Reshaping a minibinder against an FMN reductase-like protein

Let us begin with the surface that the binder covered. It was a patch of loops beside stretches of helix, largely hydrophobic but dotted with charged side chains, on the NADPH-dependent FMN reductase-like domain-containing protein of a Caldilineaceae bacterium.

The target sequence: MAYLVISCSLKPESRSRILAKDFQNSLEDLNKKTVWLDLAKRDLPMCDGDSVYSLPVVTEMGKLVKDADGILIAGPVYNYDLNAVAKNFVELTGSAWQNQVVAFLLAAGGDGSFMSPMSFANSLMLDFRCIVIPRFVYATSKSFSSNGDVSLEIKERIDELAATLVKVSRALKS

The starting binder, a helical chain of 65 residues: GASVYVFYEVFREFMEEVPDEASEEDLRMGLEMFMQQIRWLLEDDPELADEIIEMAEEVFEEVRS

Here is the predicted structure of the unmutated complex.
Amino acid sequence: MAYLVISCSLKPESRSRILAKDFQNSLEDLNKKTVWLDLAKRDLPMCDGDSVYSLPVVTEMGKLVKDADGILIAGPVYNYDLNAVAKNFVELTGSAWQNQVVAFLLAAGGDGSFMSPMSFANSLMLDFRCIVIPRFVYATSKSFSSNGDVSLEIKERIDELAATLVKVSRALKS
Amino acid sequence: GASVYVFYEVFREFMEEVPDEASEEDLRMGLEMFMQQIRWLLEDDPELADEIIEMAEEVFEEVRS
Repeated sequence: MAYLVISCSLKPESRSRILAKDFQNSLEDLNKKTVWLDLAKRDLPMCDGDSVYSLPVVTEMGKLVKDADGILIAGPVYNYDLNAVAKNFVELTGSAWQNQVVAFLLAAGGDGSFMSPMSFANSLMLDFRCIVIPRFVYATSKSFSSNGDVSLEIKERIDELAATLVKVSRALKS
Repeated sequence: GASVYVFYEVFREFMEEVPDEASEEDLRMGLEMFMQQIRWLLEDDPELADEIIEMAEEVFEEVRS
């Protein structure tokens, strides 16, 4: 089994994808197996509530979610929430999220609310009883150098979040 | 059992290490989320759930006082 790292951004150059890669590296430094899932690189349909559920690619995505030891969702903050493709991914994969342990990594254009993913997290909690790590990593343009490198402060928070996801997932999943 | 105390400790550390951008409303939303998760995790042991929730409420009130 492995930790699933989901990059939700559709942008070719994405700050949240950089954070997700750093998070993946942190898990690997803890000797954890990871699965990288870039939603920009997958040809997933919009959920129709019907025939798309039987598509092999959708079934494959559901298996990645169901089999994960823990899940990191990384994405941009759009309208005080994640982006639409993140929501669509959950719609496609549905009950595979049951009882999963979830952490969030967020990138935004400027200073904003640390709790911007609460609507998304609340849906996961209510629909699937997900356990959401109460500490979110939230980065802005100030968190990156001109060449795209992440600040030491944010990297330390990413390292801490990775360790926390591992600790909580192991403790709660017996 | 002991495994839920790991999750409680993560919550306690979060509350004691208030993020730069967190408001009191954000912290209360975090507390409410934690309490619901504990009730689900310990649905077969409501006395322990109540104890952990009381501990979490005490941490929140101490941080806010």

Every structure and outcome here came from a predictive model rather than a measurement, and real binding may differ.

The binder met the target mainly through its first and second helices. Each mutant was compared with the best design so far, which I will call the template. All changes were in the binder, and any residue numbered above 65 belongs to the target.

1. The first mutant changed Leu41 to Ala, in the second helix, where the leucine had rested against the target's Ile131 and Leu172. Predicted affinity fell. Alanine made no lasting contact with the target, and several contacts shifted elsewhere. Its methyl group was probably too short to reach that hydrophobic pair.

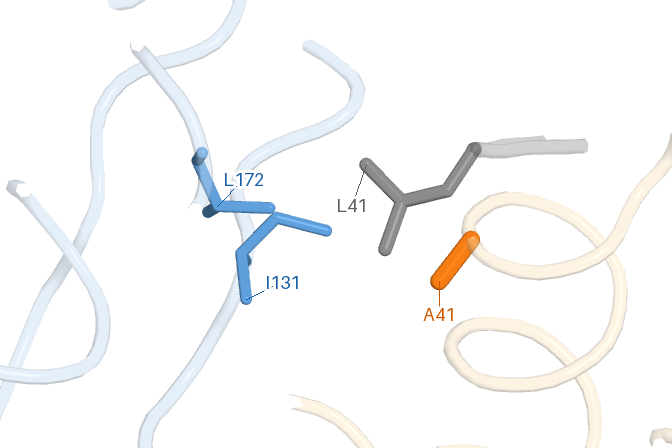
Leu41 to Ala, with the old side chain in gray, the new one in orange, and the target's Ile131 and Leu172 in blue. Here and below, any dashes link polar atoms that lie close in one sampled model; the text counts only contacts that most of the models share.

2. Next came Met33 to Leu, on the same helix. The methionine had nestled among the target's Met118, Met125, Val132 and Pro134. Predicted affinity decreased. This mutant could not be placed reliably on the target, so there were no new contacts to read. Perhaps a flexible, unbranched chain fitted where a branched one could not.

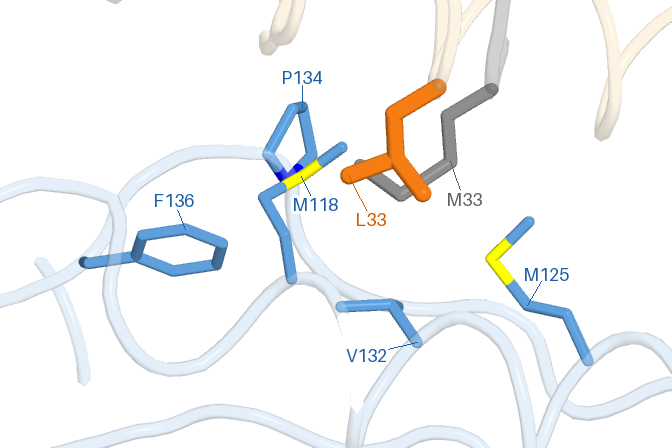
Met33 to Leu, among the target's Met118, Met125, Val132, Pro134 and Phe136.

3. Over on the first helix, the change was Phe14 to Ser. The ring had lain against the target's Phe114, Pro134 and Arg135. Predicted affinity rose, and this mutant became the template. Serine still touched Pro134 and Arg135, while the binder's Glu17 came close to the target's Glu160, normally an unfavorable pairing of like charges. The contacts did not explain the gain, though the bulky ring may have crowded the target's loops.

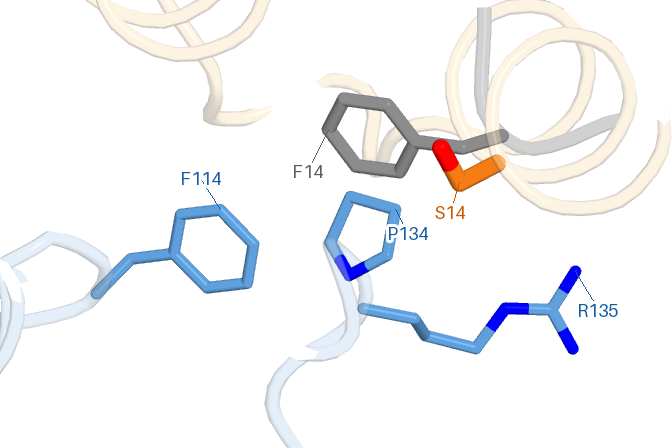
Phe14 to Ser, beside the target's Phe114, Pro134 and Arg135.

4. One turn away, Phe11 to Leu replaced a ring that had only grazed the target's Pro134. The result was a fall in predicted affinity. Leucine settled against Pro134, as did the binder's Phe7, while Ser14 lost that contact. Since the old ring hardly met the target, its value may have lain in supporting the binder's own helices.

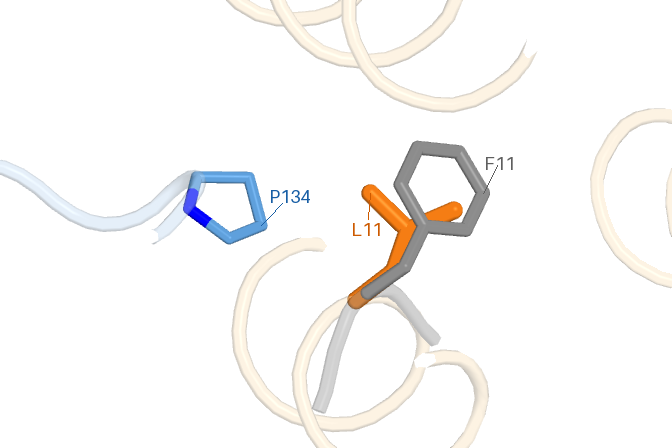
Phe11 to Leu, next to the target's Pro134.

5. Now consider Trp40 to Asp, late in the second helix, where tryptophan had covered the target's Met125, Leu126 and Arg129. Predicted affinity held about steady, and the template kept its tryptophan. Aspartate merely brushed Met125 and Arg129. Either the ring contributed little, or attraction to the positive arginine made up for the lost packing.

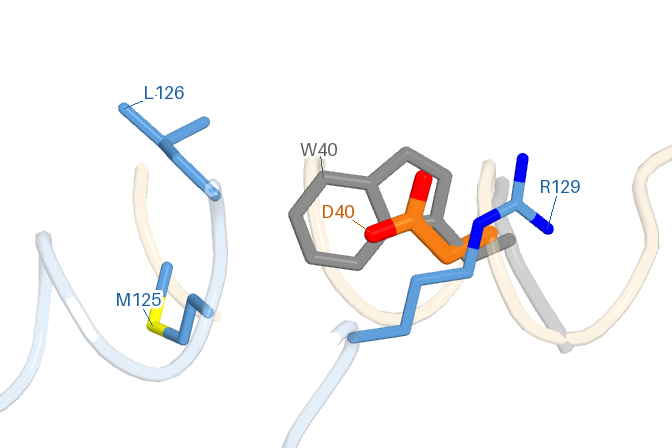
Trp40 to Asp, with the target's Met125, Leu126 and Arg129.

6. Gly30 to Leu altered a position in the second helix that had no consistent contact with the target. Predicted affinity increased greatly, and Leu30 joined Ser14 in the template. The leucine reached the target's Met115 and Pro134, and the binder's Met29 now met Met115 too. The new side chain likely filled a hydrophobic gap, and replacing glycine may also have steadied the helix.

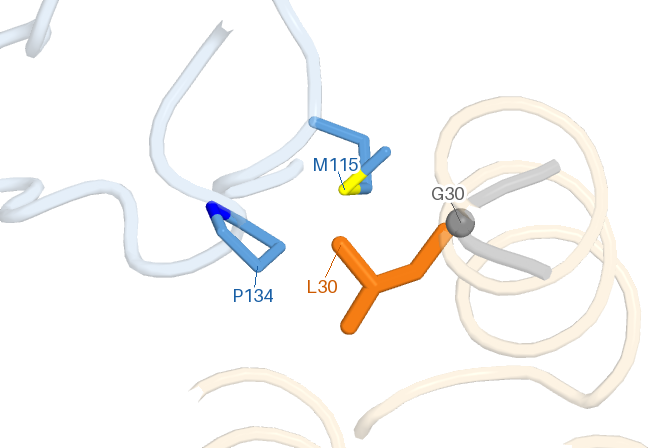
Gly30 to Leu, shown with the target's Met115 and Pro134.

7. Early in the first helix, Val6 to Ile enlarged a side chain that had leaned on the target's Lys167 and Ala171. Predicted affinity hardly moved, so valine stayed. Isoleucine had the same partners, while the binder's Ser3 gained a hydrogen bond to the backbone of Ala171 and Phe11 closed onto Pro134. The site seemed to have room for the extra carbon but little use for it.

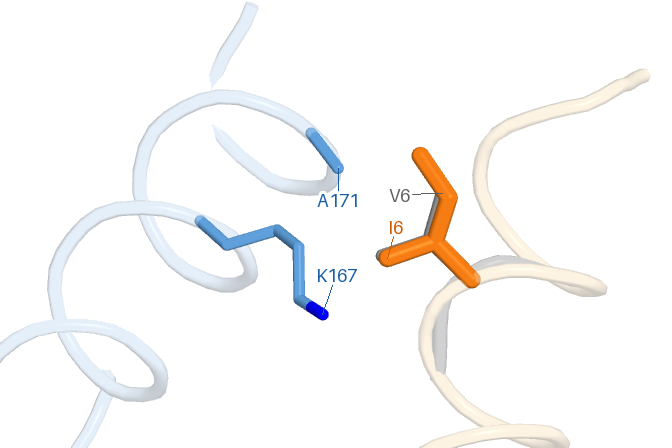
Val6 to Ile, beside the target's Lys167 and Ala171.

8. Next door was Phe7 to Arg. The phenylalanine had sat against the target's Ile131, Val168 and Leu172. Predicted affinity fell sharply, and no trustworthy arrangement of the complex emerged. Those target side chains were all nonpolar, so a plausible reason was the cost of burying a charge with nothing to pair it with.

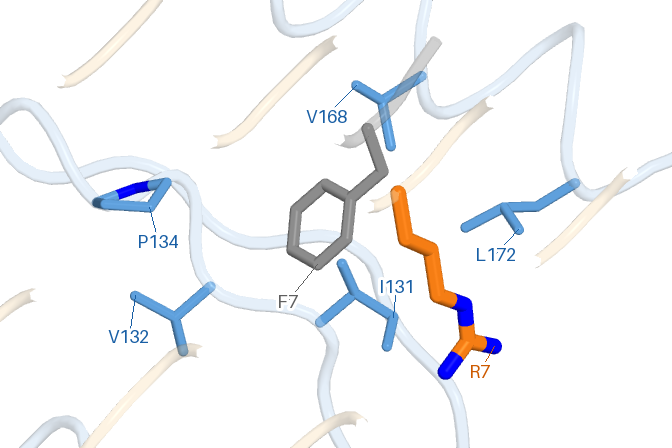
Phe7 to Arg, with target residues including Ile131, Val168 and Leu172.

9. With Phe11 to Arg, we returned to the ring that just skimmed the target's Pro134. There was a large decrease in predicted affinity. Arginine found no stable partner on the target, and the binder docked differently. Taken with the leucine mutant, this suggested that Phe11 helped hold the binder in a shape that suited the surface.

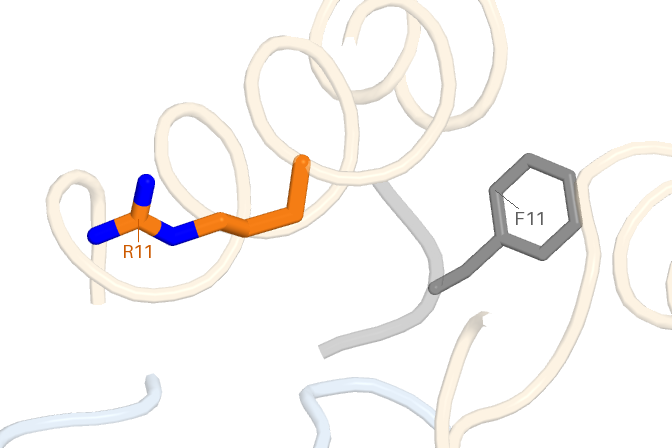
Phe11 to Arg, with the old binder laid onto the new pose and no target residue near enough to draw.

10. Val10 to Leu exchanged one hydrophobic residue for another in the first helix, where valine had touched the target's Pro134, Thr164 and Val168. Predicted affinity fell steeply. Of those partners, leucine kept only Thr164. The longer side chain probably could not seat itself in a space that suited compact valine.

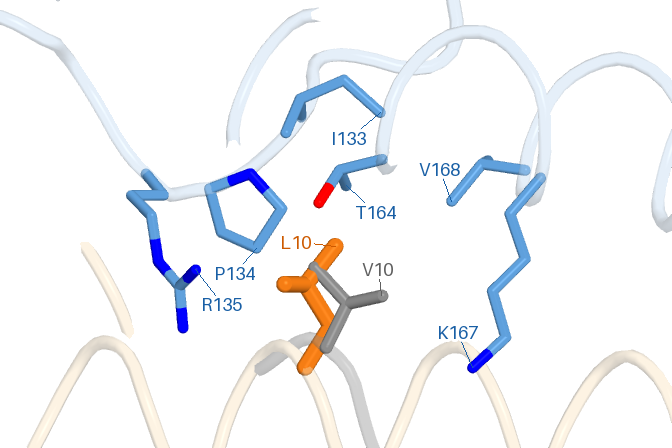
Val10 to Leu, among target residues including Pro134, Thr164 and Val168.

11. Back on the second helix came Gln37 to Asp. Glutamine had lain along the target's Met125 and Ile131 and formed a hydrogen bond to the backbone of Val132. Here predicted affinity decreased. Aspartate retained Ile131 and a bond to that backbone, but lost Met125. A shorter, charged side chain was presumably less at home in these nonpolar surroundings.

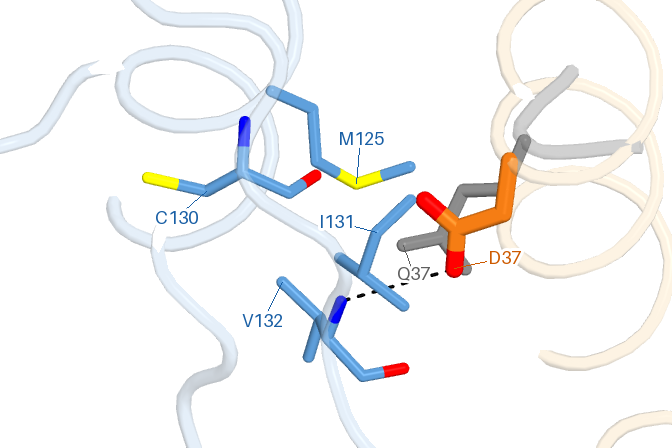
Gln37 to Asp, near the target's Met125, Cys130, Ile131 and Val132.

12. Asp26 to Asn removed a charge early in the second helix. The aspartate had hydrogen-bonded to the target's Ser113 and touched Phe114 and Met115. Predicted affinity was essentially unchanged, and the template stayed as it was. Asparagine kept only Met115, which suggested that neither the charge nor the bond to Ser113 was essential.

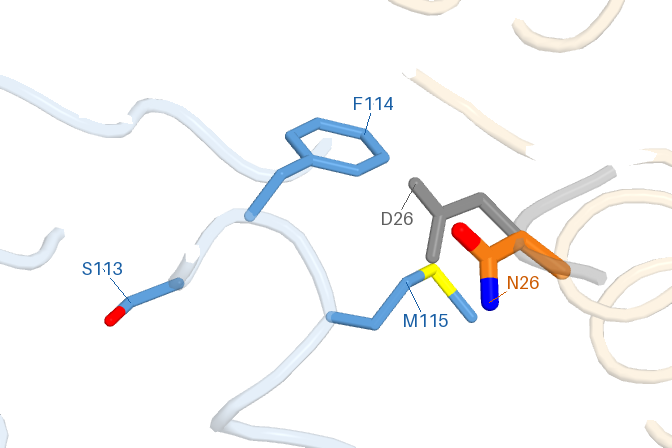
Asp26 to Asn, beside the target's Ser113, Phe114 and Met115.

13. Leu30 to Asn put a polar group of similar size where leucine had met the target's Met115 and Pro134. Predicted affinity fell. Asparagine held on to Met115 but not Pro134, and the binder's Pro19 parted from the target's Phe114. This fitted the idea that the gap called for a hydrophobic filling.

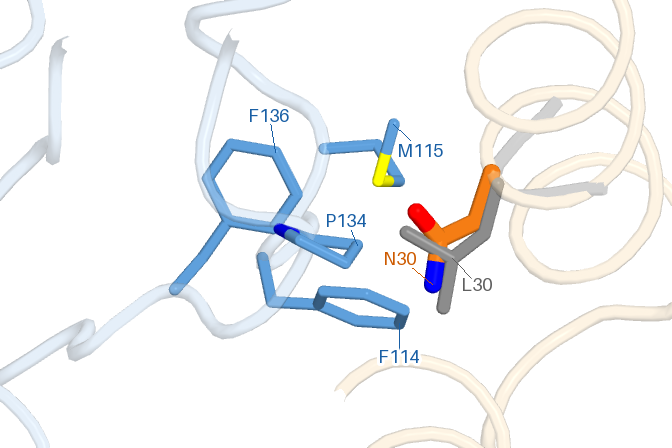
Leu30 to Asn, with the target's Phe114, Met115, Pro134 and Phe136.

14. Asp26 to Leu revisited the aspartate that had bonded to the target's Ser113 and rested on Phe114 and Met115. A decrease in predicted affinity followed. Leucine still touched Phe114 and Met115, but the binder's Val18 and Pro19 came off Phe114, and Leu30 traded Met115 for Met118. Because asparagine had lost the Ser113 bond harmlessly, this disturbance of nearby packing was the likelier cause.

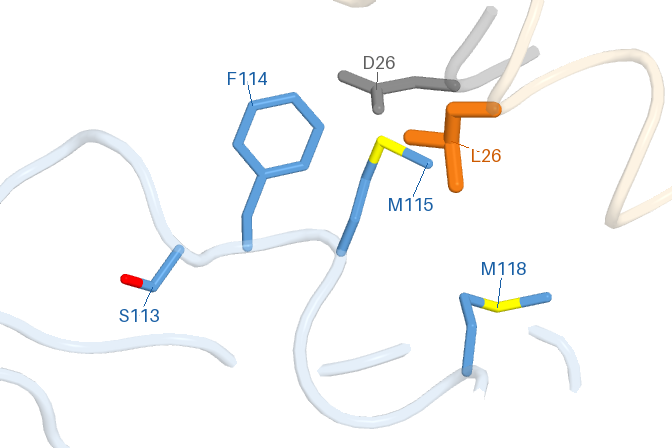
Asp26 to Leu, with the target's Ser113, Phe114, Met115 and Met118.

15. A turn along the helix, Met29 to Gln replaced a side chain that had leaned against the target's Met115. Predicted affinity increased, and Gln29 was carried into the template. Glutamine made only glancing contact with Met115 and Met118, so the contacts offered no clear explanation. A polar residue may simply have suited a partly exposed position.

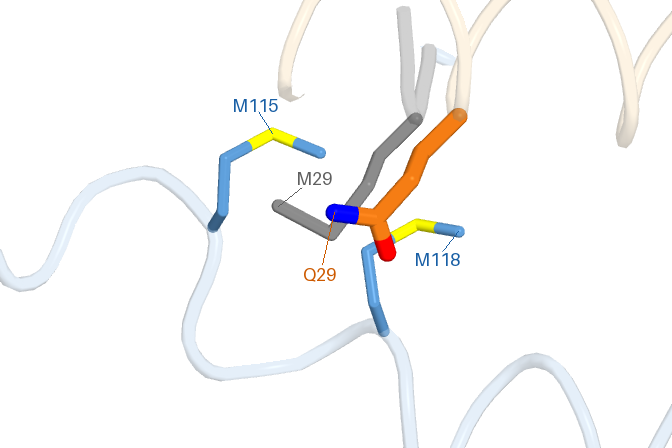
Met29 to Gln, near the target's Met115 and Met118.

16. Then came Leu30 to Tyr. In this template, the leucine had contacted the target's Phe114, Met115 and Phe136. Predicted affinity decreased by a wide margin. Tyrosine touched Met115, Pro134 and Phe136 and hydrogen-bonded to the backbone of Pro134, Arg135 and Phe136, but it left Phe114, and the binder's Ser14 lost Pro134. The ring was probably too large for the gap, whatever bonds it added.

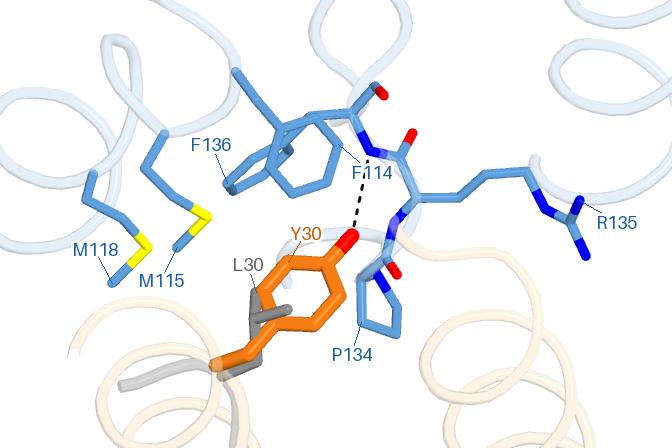
Leu30 to Tyr, among target residues including Phe114, Met115, Pro134, Arg135 and Phe136.

17. Gln37 to Arg replaced the glutamine that had touched the target's Met125 and Ile131 and bonded to the Val132 backbone. Predicted affinity fell a long way. Arginine kept Met125 and Ile131 and reached Arg129, but bonded instead to the backbone of Arg129 and Cys130. Meanwhile the binder's Leu41 lost Ile131 and Leu172, and Phe7 lost Val168. As with aspartate, a charged residue of different length seemed a poor fit, here loosening the hydrophobic contacts nearby.

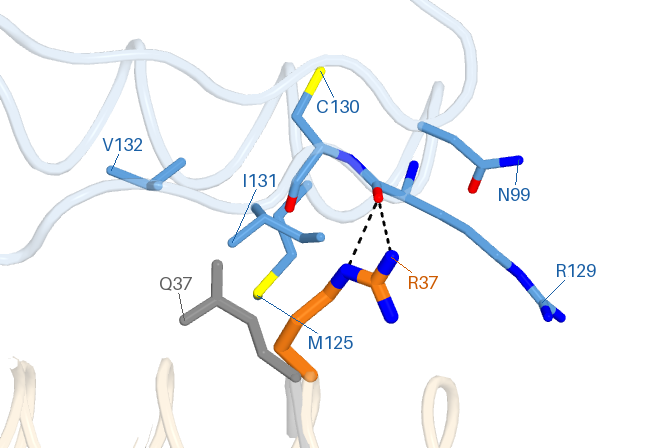
Gln37 to Arg, with target residues including Met125, Arg129, Cys130, Ile131 and Val132.

The best design, then, combined Phe14 to Ser, Gly30 to Leu and Met29 to Gln. Its predicted affinity was far above that of the starting binder, and its interface was modelled with confidence.

Its sequence: GASVYVFYEVFRESMEEVPDEASEEDLRQLLEMFMQQIRWLLEDDPELADEIIEMAEEVFEEVRS

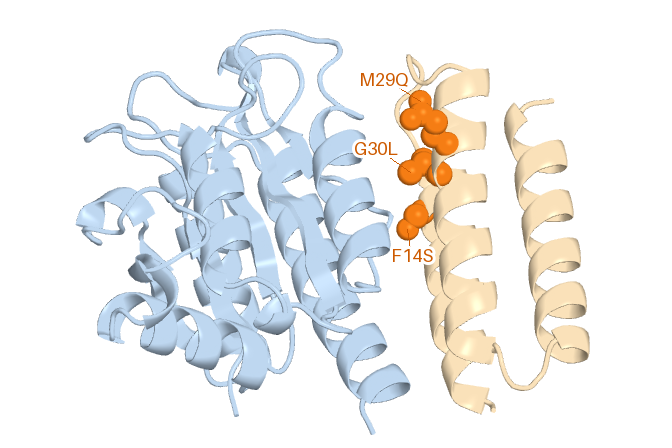
The whole final complex, with the target in pale blue, the binder in pale orange, and the side chains that differ from the start as orange spheres.

So what did this target want from a binder? The predictions favored hydrophobic side chains of closely matched size. On the binder's first helix, these were Phe7 against the target's Ile131 and Val168, and compact Val10 against Thr164 and Val168. On the second, they were Leu30 among Phe114, Met115 and Phe136, flexible Met33 among Met118, Met125, Val132 and Pro134, and Leu41 on Ile131 and Leu172. The predictions also favored neutral Gln37, bonded to the Val132 backbone, and aromatic Phe11, although it scarcely met the target.

Around that core, they preferred small serine at binder position 14 and polar residues at 26 and 29, and they tolerated isoleucine at 6 and aspartate at 40. The changes to avoid were arginine at 7 or 11, either charge at 37, leucine at 10, 11, 26 or 33, alanine at 41, and a polar or oversized residue at 30. Here, a close fit appeared to count for more than added hydrogen bonds.